The target was a helix-turn-helix domain protein from Ketogulonicigenium vulgare. Its binding site combined a largely hydrophobic helix and neighbouring loop with a more polar surface of helices and loops. The binder was a three-helix miniprotein of 73 residues. All structures and binding effects described here were model predictions, not experimental findings.

Target sequence: MTSLCPHNVDYSKSTFSGLPKISQFVNYSSMGNKRSEPGQYAEIGDRLEAIRKVFSDLNQKDWAEKHHFGHSTYNNWVTGIRRIPVESAEALCDLYGVDLDFIYRGRRDGLPDNLKKVL

Starting binder sequence: SPEERELMRLFQLFRRWYKELVIPLGLDKNLSIKNDYDDIMEMAEEGRGNVDALYDAMDDVVTLMKQVEKLLQ

The two are predicted to dock like this:
């Protein structure tokens, strides 16, 4: 009996029994230091969240899943530690009628009038 | 640094997990999983010389592995 920690049940096939387990990584994830500075792209992240909130009732996880962004990837854009890649930003532009100047630069003058009122 | 070397070893181990579990099960066809994997590996490479960035990426490793584990239940 494994000591009641999460164990091999997560890798349900015997051909995978020698593979890395989550427990090998968890000790290092909890050891991360608090970052001393905010994410430099936080303003971009705020505008991505504005788009999500205007166009959906979905939480961040379900929104990222809908768009195939990756759950952690979207969170990193929102916090601003990473910048949304242009291809993903273009997908939002195509779907929701925003533009790259809004997403990246915060310019509102290119938005349709109905979106200027709510973004 | 010894700390950075150990983290990079863990990212190599994570890459092996992806190639030997996720890909054979077809879970890489889930674009959210694939895009998280790709972003994590990019964060690890870009984080060379910045141990705090590597620890942030390791948090995302654990998150993705938990997501896959849930799908396999």
């Amino acid at each position: 009996m494994t000591s009641l920690c999460p164990h091999n049940v997560d890798y349900s096939k015997s051909t995978f029994s020698g593979l890395p387990k989550i427990s090998q990584f968890v000790n290092y994830s909890s050891m991360g230091n608090k970052r001393s500075e905010p994410g430099q792209y936080a303003e971009i992240g705020d505008r991505l969240e504005a788009i999500r909130k205007v166009f959906s009732d979905l939480n961040q996880k379900d929104w990222a899943e809908k768009h195939h962004f990756g759950h952690s990837t979207y969170n990193n854009w929102v916090t601003g530690i990473r910048r949304i890649p242009v291809e993903s930003a273009e997908a939002l532009c195509d779907l929701y009628g925003v533009d790259l100047d809004f997403i990246y630069r915060g310019r509102r003058d290119g938005l349709p009038d109905n979106l200027k009122k709510v973004l | 640094s010894p700390e950075e070397r150990e983290l990079m070893r863990l990212f190599q181990l994570f890459r092996r997990w992806y190639k030997e579990l996720v890909i054979p099960l077809g879970l890489d066809k889930n674009l959210s999983i694939k895009n998280d994997y790709d972003d994590i590996m990019e964060m690890a490479e870009e984080g060379r010389g910045n141990v705090d960035a590597l620890y942030d990426a390791m948090d995302d490793v654990v998150t993705l592995m938990k997501q896959v584990e849930k799908l396999l239940q």

Initially, binder helices 1 and 3 lay against the target's Ile22, Phe25 and Tyr28, while helix 2 ran from its His68 to its Arg82. Each mutant carried one substitution in the binder and was compared with the reference, the best design up to that point.

Met65Gln replaced a helix 3 methionine that packed against the target's Ile22 and Phe25. In this mutant, the predicted interaction with the target was greatly weakened. No reliable bound arrangement emerged. Glutamine is similar in length to methionine, but its polar amide was probably a poor match for these hydrophobic partners.

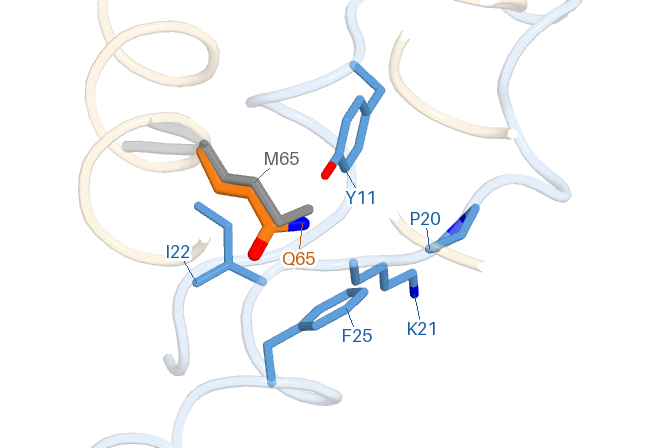
Met65Gln overlaid on the reference pose near the target's Ile22 and Phe25, with the old side chain in gray, the new one in orange and target residues in blue. Dashes in these pictures mark polar contacts in a single prediction; a bond that most other predictions lack is treated as absent in the text.

Asp36Phe changed a helix 2 aspartate that lay against the target's Gly70 and Ser72 and hydrogen-bonded to the backbone of His71, Ser72 and Thr73, as well as the Thr73 side chain. The binder was then predicted to hold the target far more loosely than the reference did. The model could not place it with confidence. A carboxylate suits the exposed backbone NH groups at the start of a helix, and a bulky phenyl ring presumably could not fill that role.

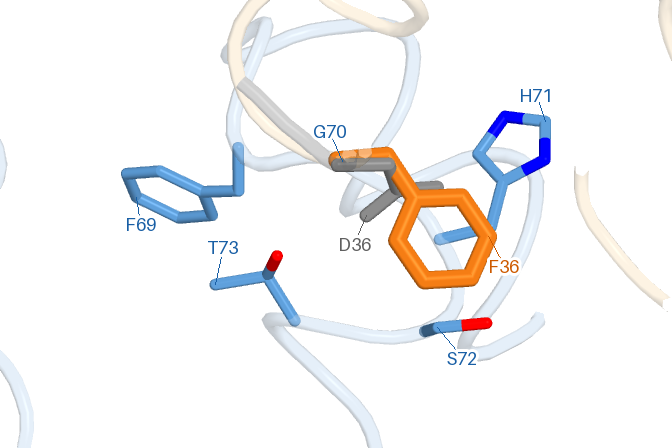
Asp36Phe overlaid on the reference pose, beside target residues Phe69 to Thr73.

Leu10Tyr altered a helix 1 leucine resting on the target's Phe25 and Tyr28. According to the model, it likely diminished binding. The tyrosine kept both partners and reached the target's Gln24, while binder Met65 picked up target Lys21. These gains did not explain the decline, though the rigid, polar-tipped ring may have fitted less comfortably than leucine.

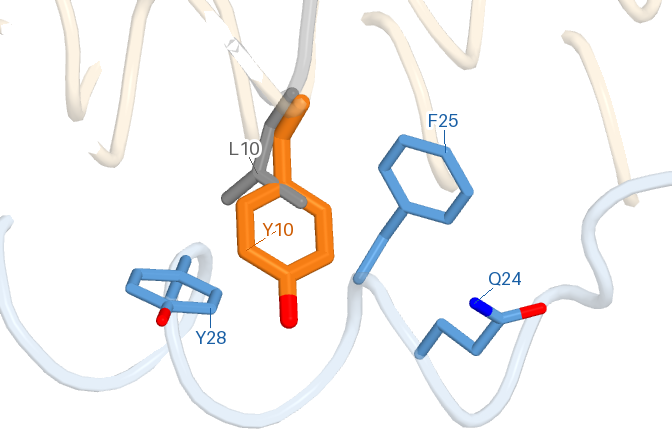
Leu10Tyr with the target's Gln24, Phe25 and Tyr28.

Asp56Ile exchanged a helix 3 aspartate that packed and formed a salt bridge with the target's Arg35. It rendered the binder more potent in predicted binding and became the reference. Isoleucine packed against the target's Arg35 and Ile81, its backbone hydrogen-bonded to Arg35, and binder Asp60 took over the salt bridge. The likely benefit was added hydrophobic contact with the arginine's charge still paired.

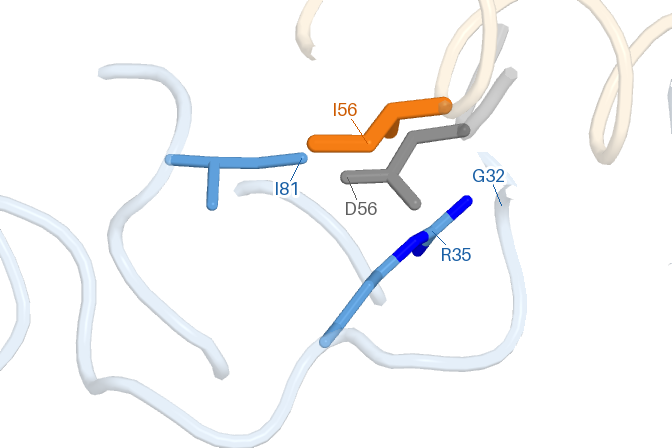
Asp56Ile with the target's Gly32, Arg35 and Ile81.

Asp39Met, on the Ile56 background, replaced a helix 2 aspartate that touched the target's Thr73 and formed a salt bridge with its Arg82. The modelled interaction was much weaker in this mutant. It had no dependable pose to inspect, but losing the charge pair may have been more than this version of the interface could absorb.

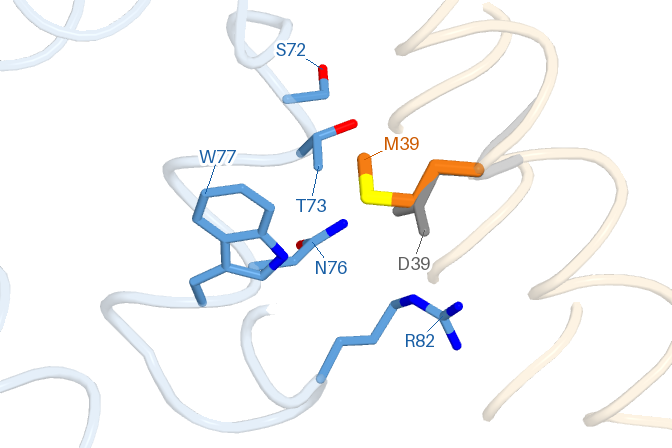
Asp39Met overlaid on the reference pose, near the target's Thr73, Asn76 and Arg82.

Met65Trp returned to the methionine on the target's Ile22 and Phe25. Afterwards, the binder's predicted hold was looser than that of the reference. Tryptophan retained those partners and extended to the target's Pro20 and Lys21, but binder Leu13 lost Phe25 and binder Glu69 lost Ile22. Taken with the glutamine result, this suggested a position needing hydrophobic character without much bulk.

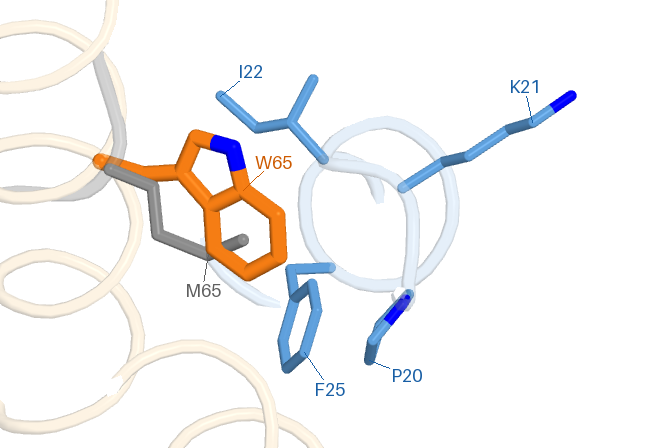
Met65Trp with the target's Pro20, Lys21, Ile22 and Phe25.

Leu71Glu changed a leucine near the end of helix 3 that had no persistent contact with the target. The model indicated that it likely reduced binding sharply. Glutamate made no lasting contact either, and the hydrogen bond from binder Ser32 to target Glu65 disappeared. The cause may have been indirect, with the new charge unsettling the packing of the binder's own helices.

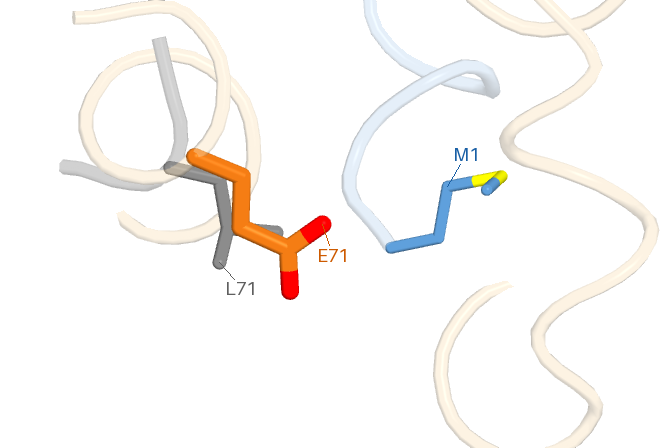
Leu71Glu with the target's Met1.

Asp60Glu lengthened a helix 3 side chain that paired with the target's Arg35, packed on Ser72 and hydrogen-bonded to Asn76. It left the binder far less potent in predicted binding. Glutamate packed and hydrogen-bonded with Ser72 but lost the other partners. Binder Met43 gained target Asn76, while binder Asp39 no longer packed on Arg82. The extra methylene probably carried the carboxylate out of position.

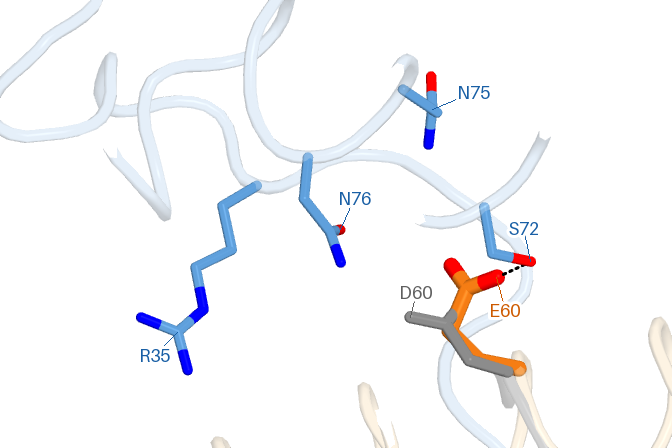
Asp60Glu with the target's Arg35, Ser72, Asn75 and Asn76.

Asn35Phe replaced a helix 2 asparagine hydrogen-bonded to the backbone of the target's His68. In this mutant, the computed interaction was severely weakened. Phenylalanine found no stable partner, and binder Ser32, Asp39 and Ile56 lost contacts with target Glu65, Arg82 and Arg35, respectively. Such scattered losses suggested that the small amide had helped seat the whole binder.

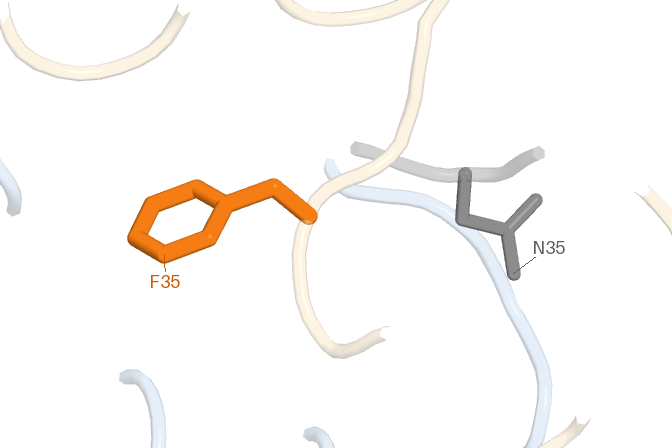
Asn35Phe with the earlier binder overlaid on the new pose and no target residue near enough to draw.

Thr63Tyr changed a helix 3 threonine that only grazed the target's Ser72. The binder was then predicted to hold the target more tightly than the reference did, and the substitution was kept alongside Ile56. Tyrosine packed against and hydrogen-bonded to the target's His71, and binder Asp36 gained a hydrogen bond to Ser72. The longer side chain apparently bridged a gap that threonine could not, offering the histidine both a ring and a hydroxyl.

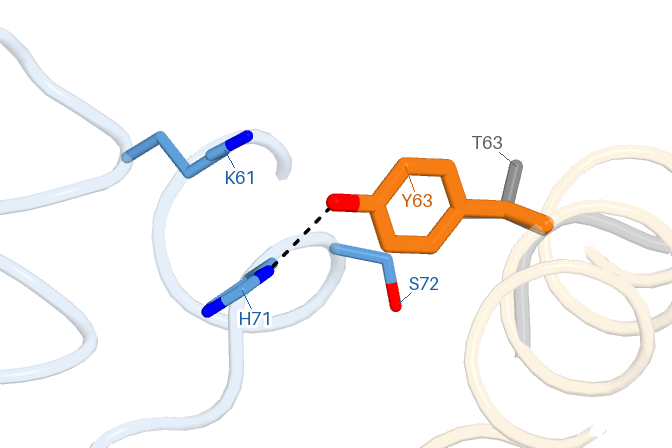
Thr63Tyr with the target's Lys61, His71 and Ser72.

Asp60Asn removed the charge from the aspartate that engaged the target's Arg35, Ser72 and Asn76. By the model's account, it likely diminished binding. Asparagine kept only the packing on Ser72, and the hydrogen bonds from binder Asp36 to Ser72 and from the Ile56 backbone to Arg35 were lost. Since glutamate had also fared poorly, the position seemed to need both aspartate's charge and its short reach.

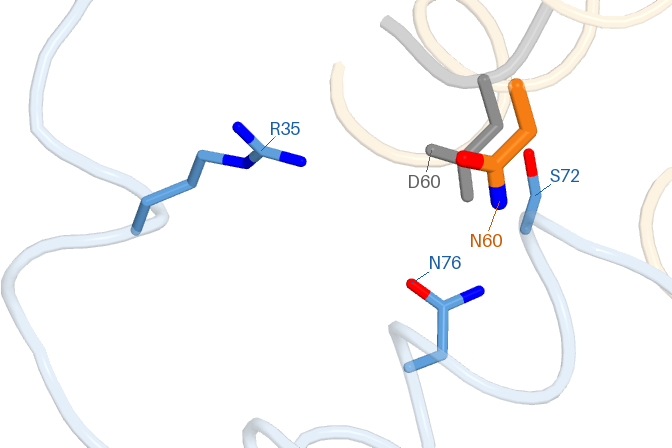
Asp60Asn with the target's Arg35, Ser72 and Asn76.

Leu21Trp enlarged a helix 1 residue that packed against the target's Phe16 and Leu19. It made the binder much less potent in predicted binding. Tryptophan kept Leu19 but traded Phe16 for the target's Leu4 and Cys5, and binder Leu72 lost target Tyr11. The large ring may have forced a less favourable fit with the target's N-terminal region.

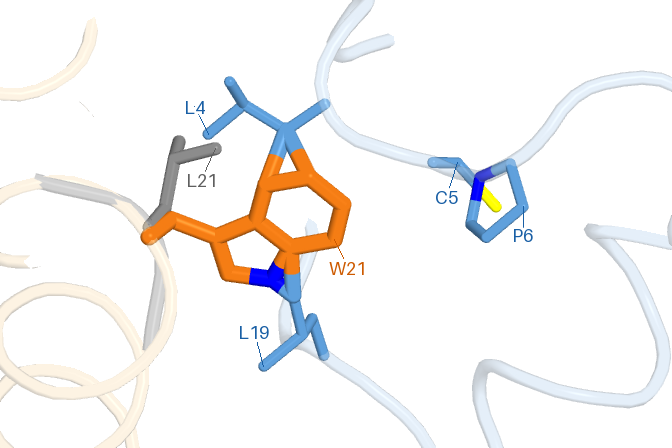
Leu21Trp with the earlier binder overlaid on the new pose, showing the target's Leu4, Cys5, Pro6 and Leu19.

Leu21Glu put a charge in place of that same leucine on the target's Phe16 and Leu19. The predicted interaction was essentially preserved, and the reference stood. Glutamate merely brushed Leu19. Binder Glu69 and Leu72 lost target Ile22 and Tyr11, while binder Asp59 gained a hydrogen bond to the target's Ser30 backbone. The leucine's packing thus looked dispensable, pointing to bulk as tryptophan's problem.

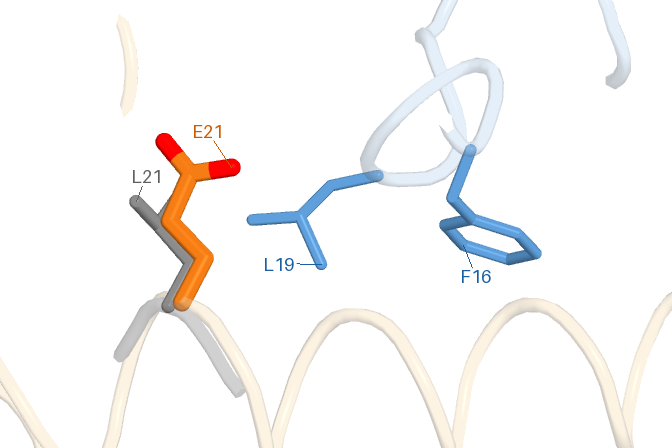
Leu21Glu with the target's Phe16 and Leu19.

Leu25Lys replaced a helix 1 leucine lying against the target's Val9 and Phe16. With it, the binder was expected to hold on far more loosely than the reference did. Lysine had no consistent partner and binder Leu72 lost target Tyr11, although binder Asp39 and Asp59 gained hydrogen bonds to target Asn76 and the Ser30 backbone. A charge probably suited neither this hydrophobic patch nor the binder's own packing there.

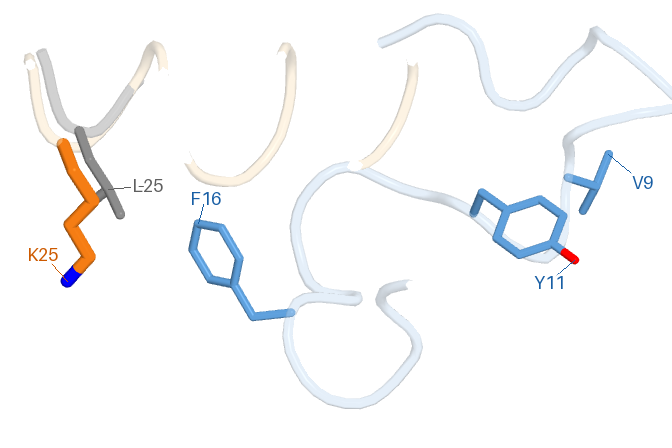
Leu25Lys with the target's Val9, Tyr11 and Phe16.

Asp39Met was tried again, now with Tyr63 present, and again replaced an aspartate touching the target's Thr73 and paired with its Arg82. From what the model said, it likely enhanced binding, and this mutant became the reference. Methionine packed along the target's Ser72, Thr73, Asn76 and Arg82. Binder Asp59 gained the Ser30 backbone hydrogen bond, while Asp36 lost its added bond to Ser72. Only Tyr63 distinguished this mutant from the earlier attempt, so the tyrosine may have steadied the pose enough for broader packing to outweigh the lost salt bridge.

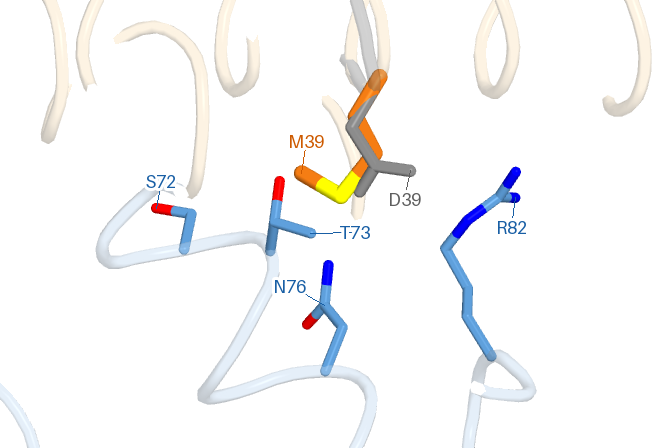
Asp39Met with the target's Ser72, Thr73, Asn76 and Arg82.

Arg16Ala shortened a helix 1 arginine hydrogen-bonded to the backbone of the target's Gly18. It rendered the binder neither more nor less potent in predicted binding and was not retained. Alanine made no regular contact, and binder Leu25 lost target Phe16. The arginine's bond was probably exposed to water and worth little.

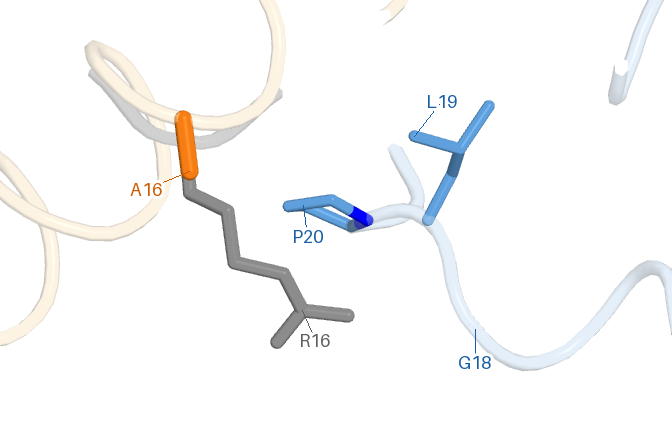
Arg16Ala with the target's Gly18, Leu19 and Pro20.

Glu42Asp shortened a helix 2 glutamate that formed a salt bridge with the target's Arg82. In this mutant, the modelled interaction was about unchanged, so the reference remained. Aspartate scarcely reached Arg82, and binder Leu31 lost target His68. Binder Glu46, which also paired with Arg82, may have made this bridge redundant.

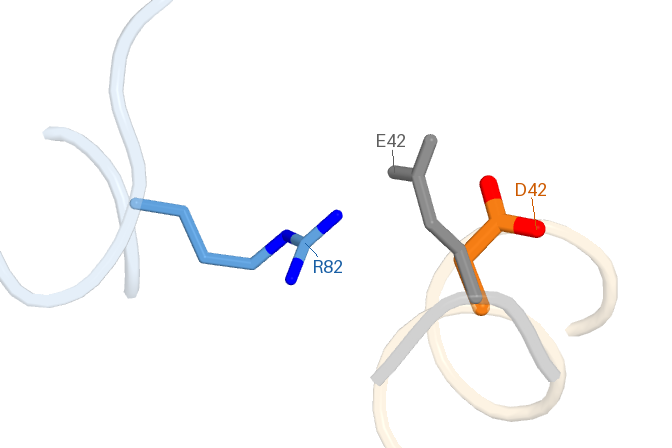
Glu42Asp with the target's Arg82.

Leu13Glu changed a helix 1 leucine packed against the target's Pro20 and Phe25. The binder was predicted to hold on about as tightly as the reference, which stayed in place. Glutamate kept Pro20 but not Phe25, binder Arg16 gained Pro20, and binder Met65 lost target Lys21. The position likely lay at the rim of the hydrophobic patch, where a carboxylate could face water.

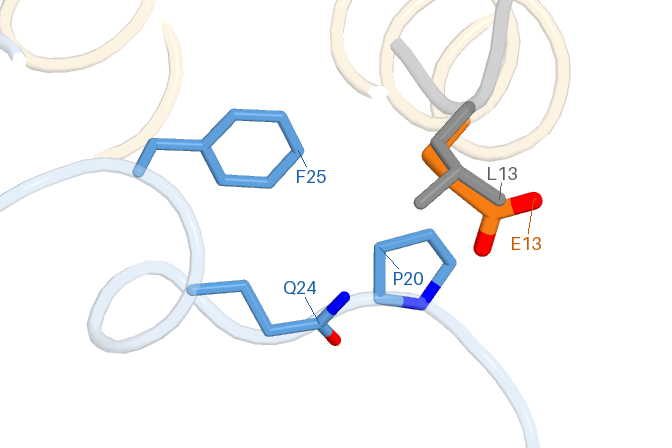
Leu13Glu with the target's Pro20, Gln24 and Phe25.

Met43Tyr replaced a helix 2 methionine resting on the target's Arg82. The model suggested a large loss of binding. Tyrosine still touched Arg82, and binder Ser32 and Asp36 gained hydrogen bonds to the target's Phe69 backbone and Ser72, respectively. However, Asp36 and Met39 stopped packing on Ser72, and Met39 also lost Thr73. The stiff ring probably shifted helix 2 out of its close fit.

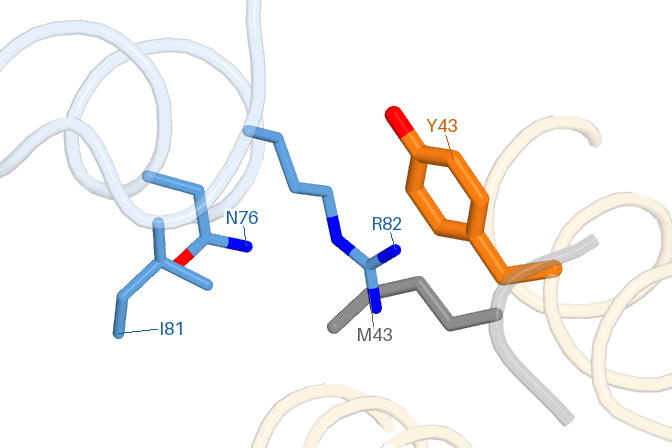
Met43Tyr with the target's Asn76, Ile81 and Arg82.

The best design overall was Asp39Met + Asp56Ile + Thr63Tyr. Its interface was modelled with confidence, and its predicted binding was far better than that of the starting binder.

Final binder sequence: SPEERELMRLFQLFRRWYKELVIPLGLDKNLSIKNDYDMIMEMAEEGRGNVDALYIAMDDVVYLMKQVEKLLQ

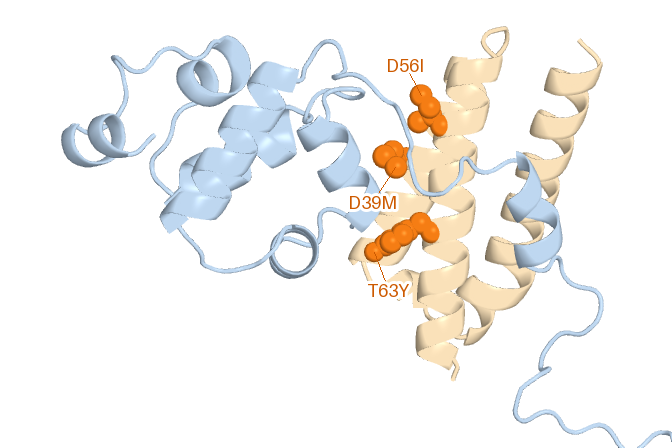
The final complex, with the target in pale blue, the binder in pale orange and the substituted side chains as orange spheres.

On the target's hydrophobic side, the predictions favoured moderately sized nonpolar binder residues: Leu10 on Phe25 and Tyr28, Met65 on Ile22 and Phe25, and Leu25 near Phe16. On the polar side, they favoured short, well-placed hydrogen-bonding groups: Asn35 at the target's His68 backbone, Asp36 at its His71 to Thr73 backbone, and Asp60 by its Ser72 and Asn76. Improvements came from added contact around these anchors, with Ile56 against target Arg35 and Ile81, Tyr63 against target His71, and Met39 between target Ser72 and Arg82, the last only once Tyr63 was present.

Binder positions 13, 16, 21 and 42 each tolerated a substitution without predicted gain. The predictions argued against the larger aromatic rings tried at binder positions 10, 21, 35, 36, 43 and 65, against polar or charged replacements for Leu25, Met65 and Leu71, and against altering the length or charge of Asp60.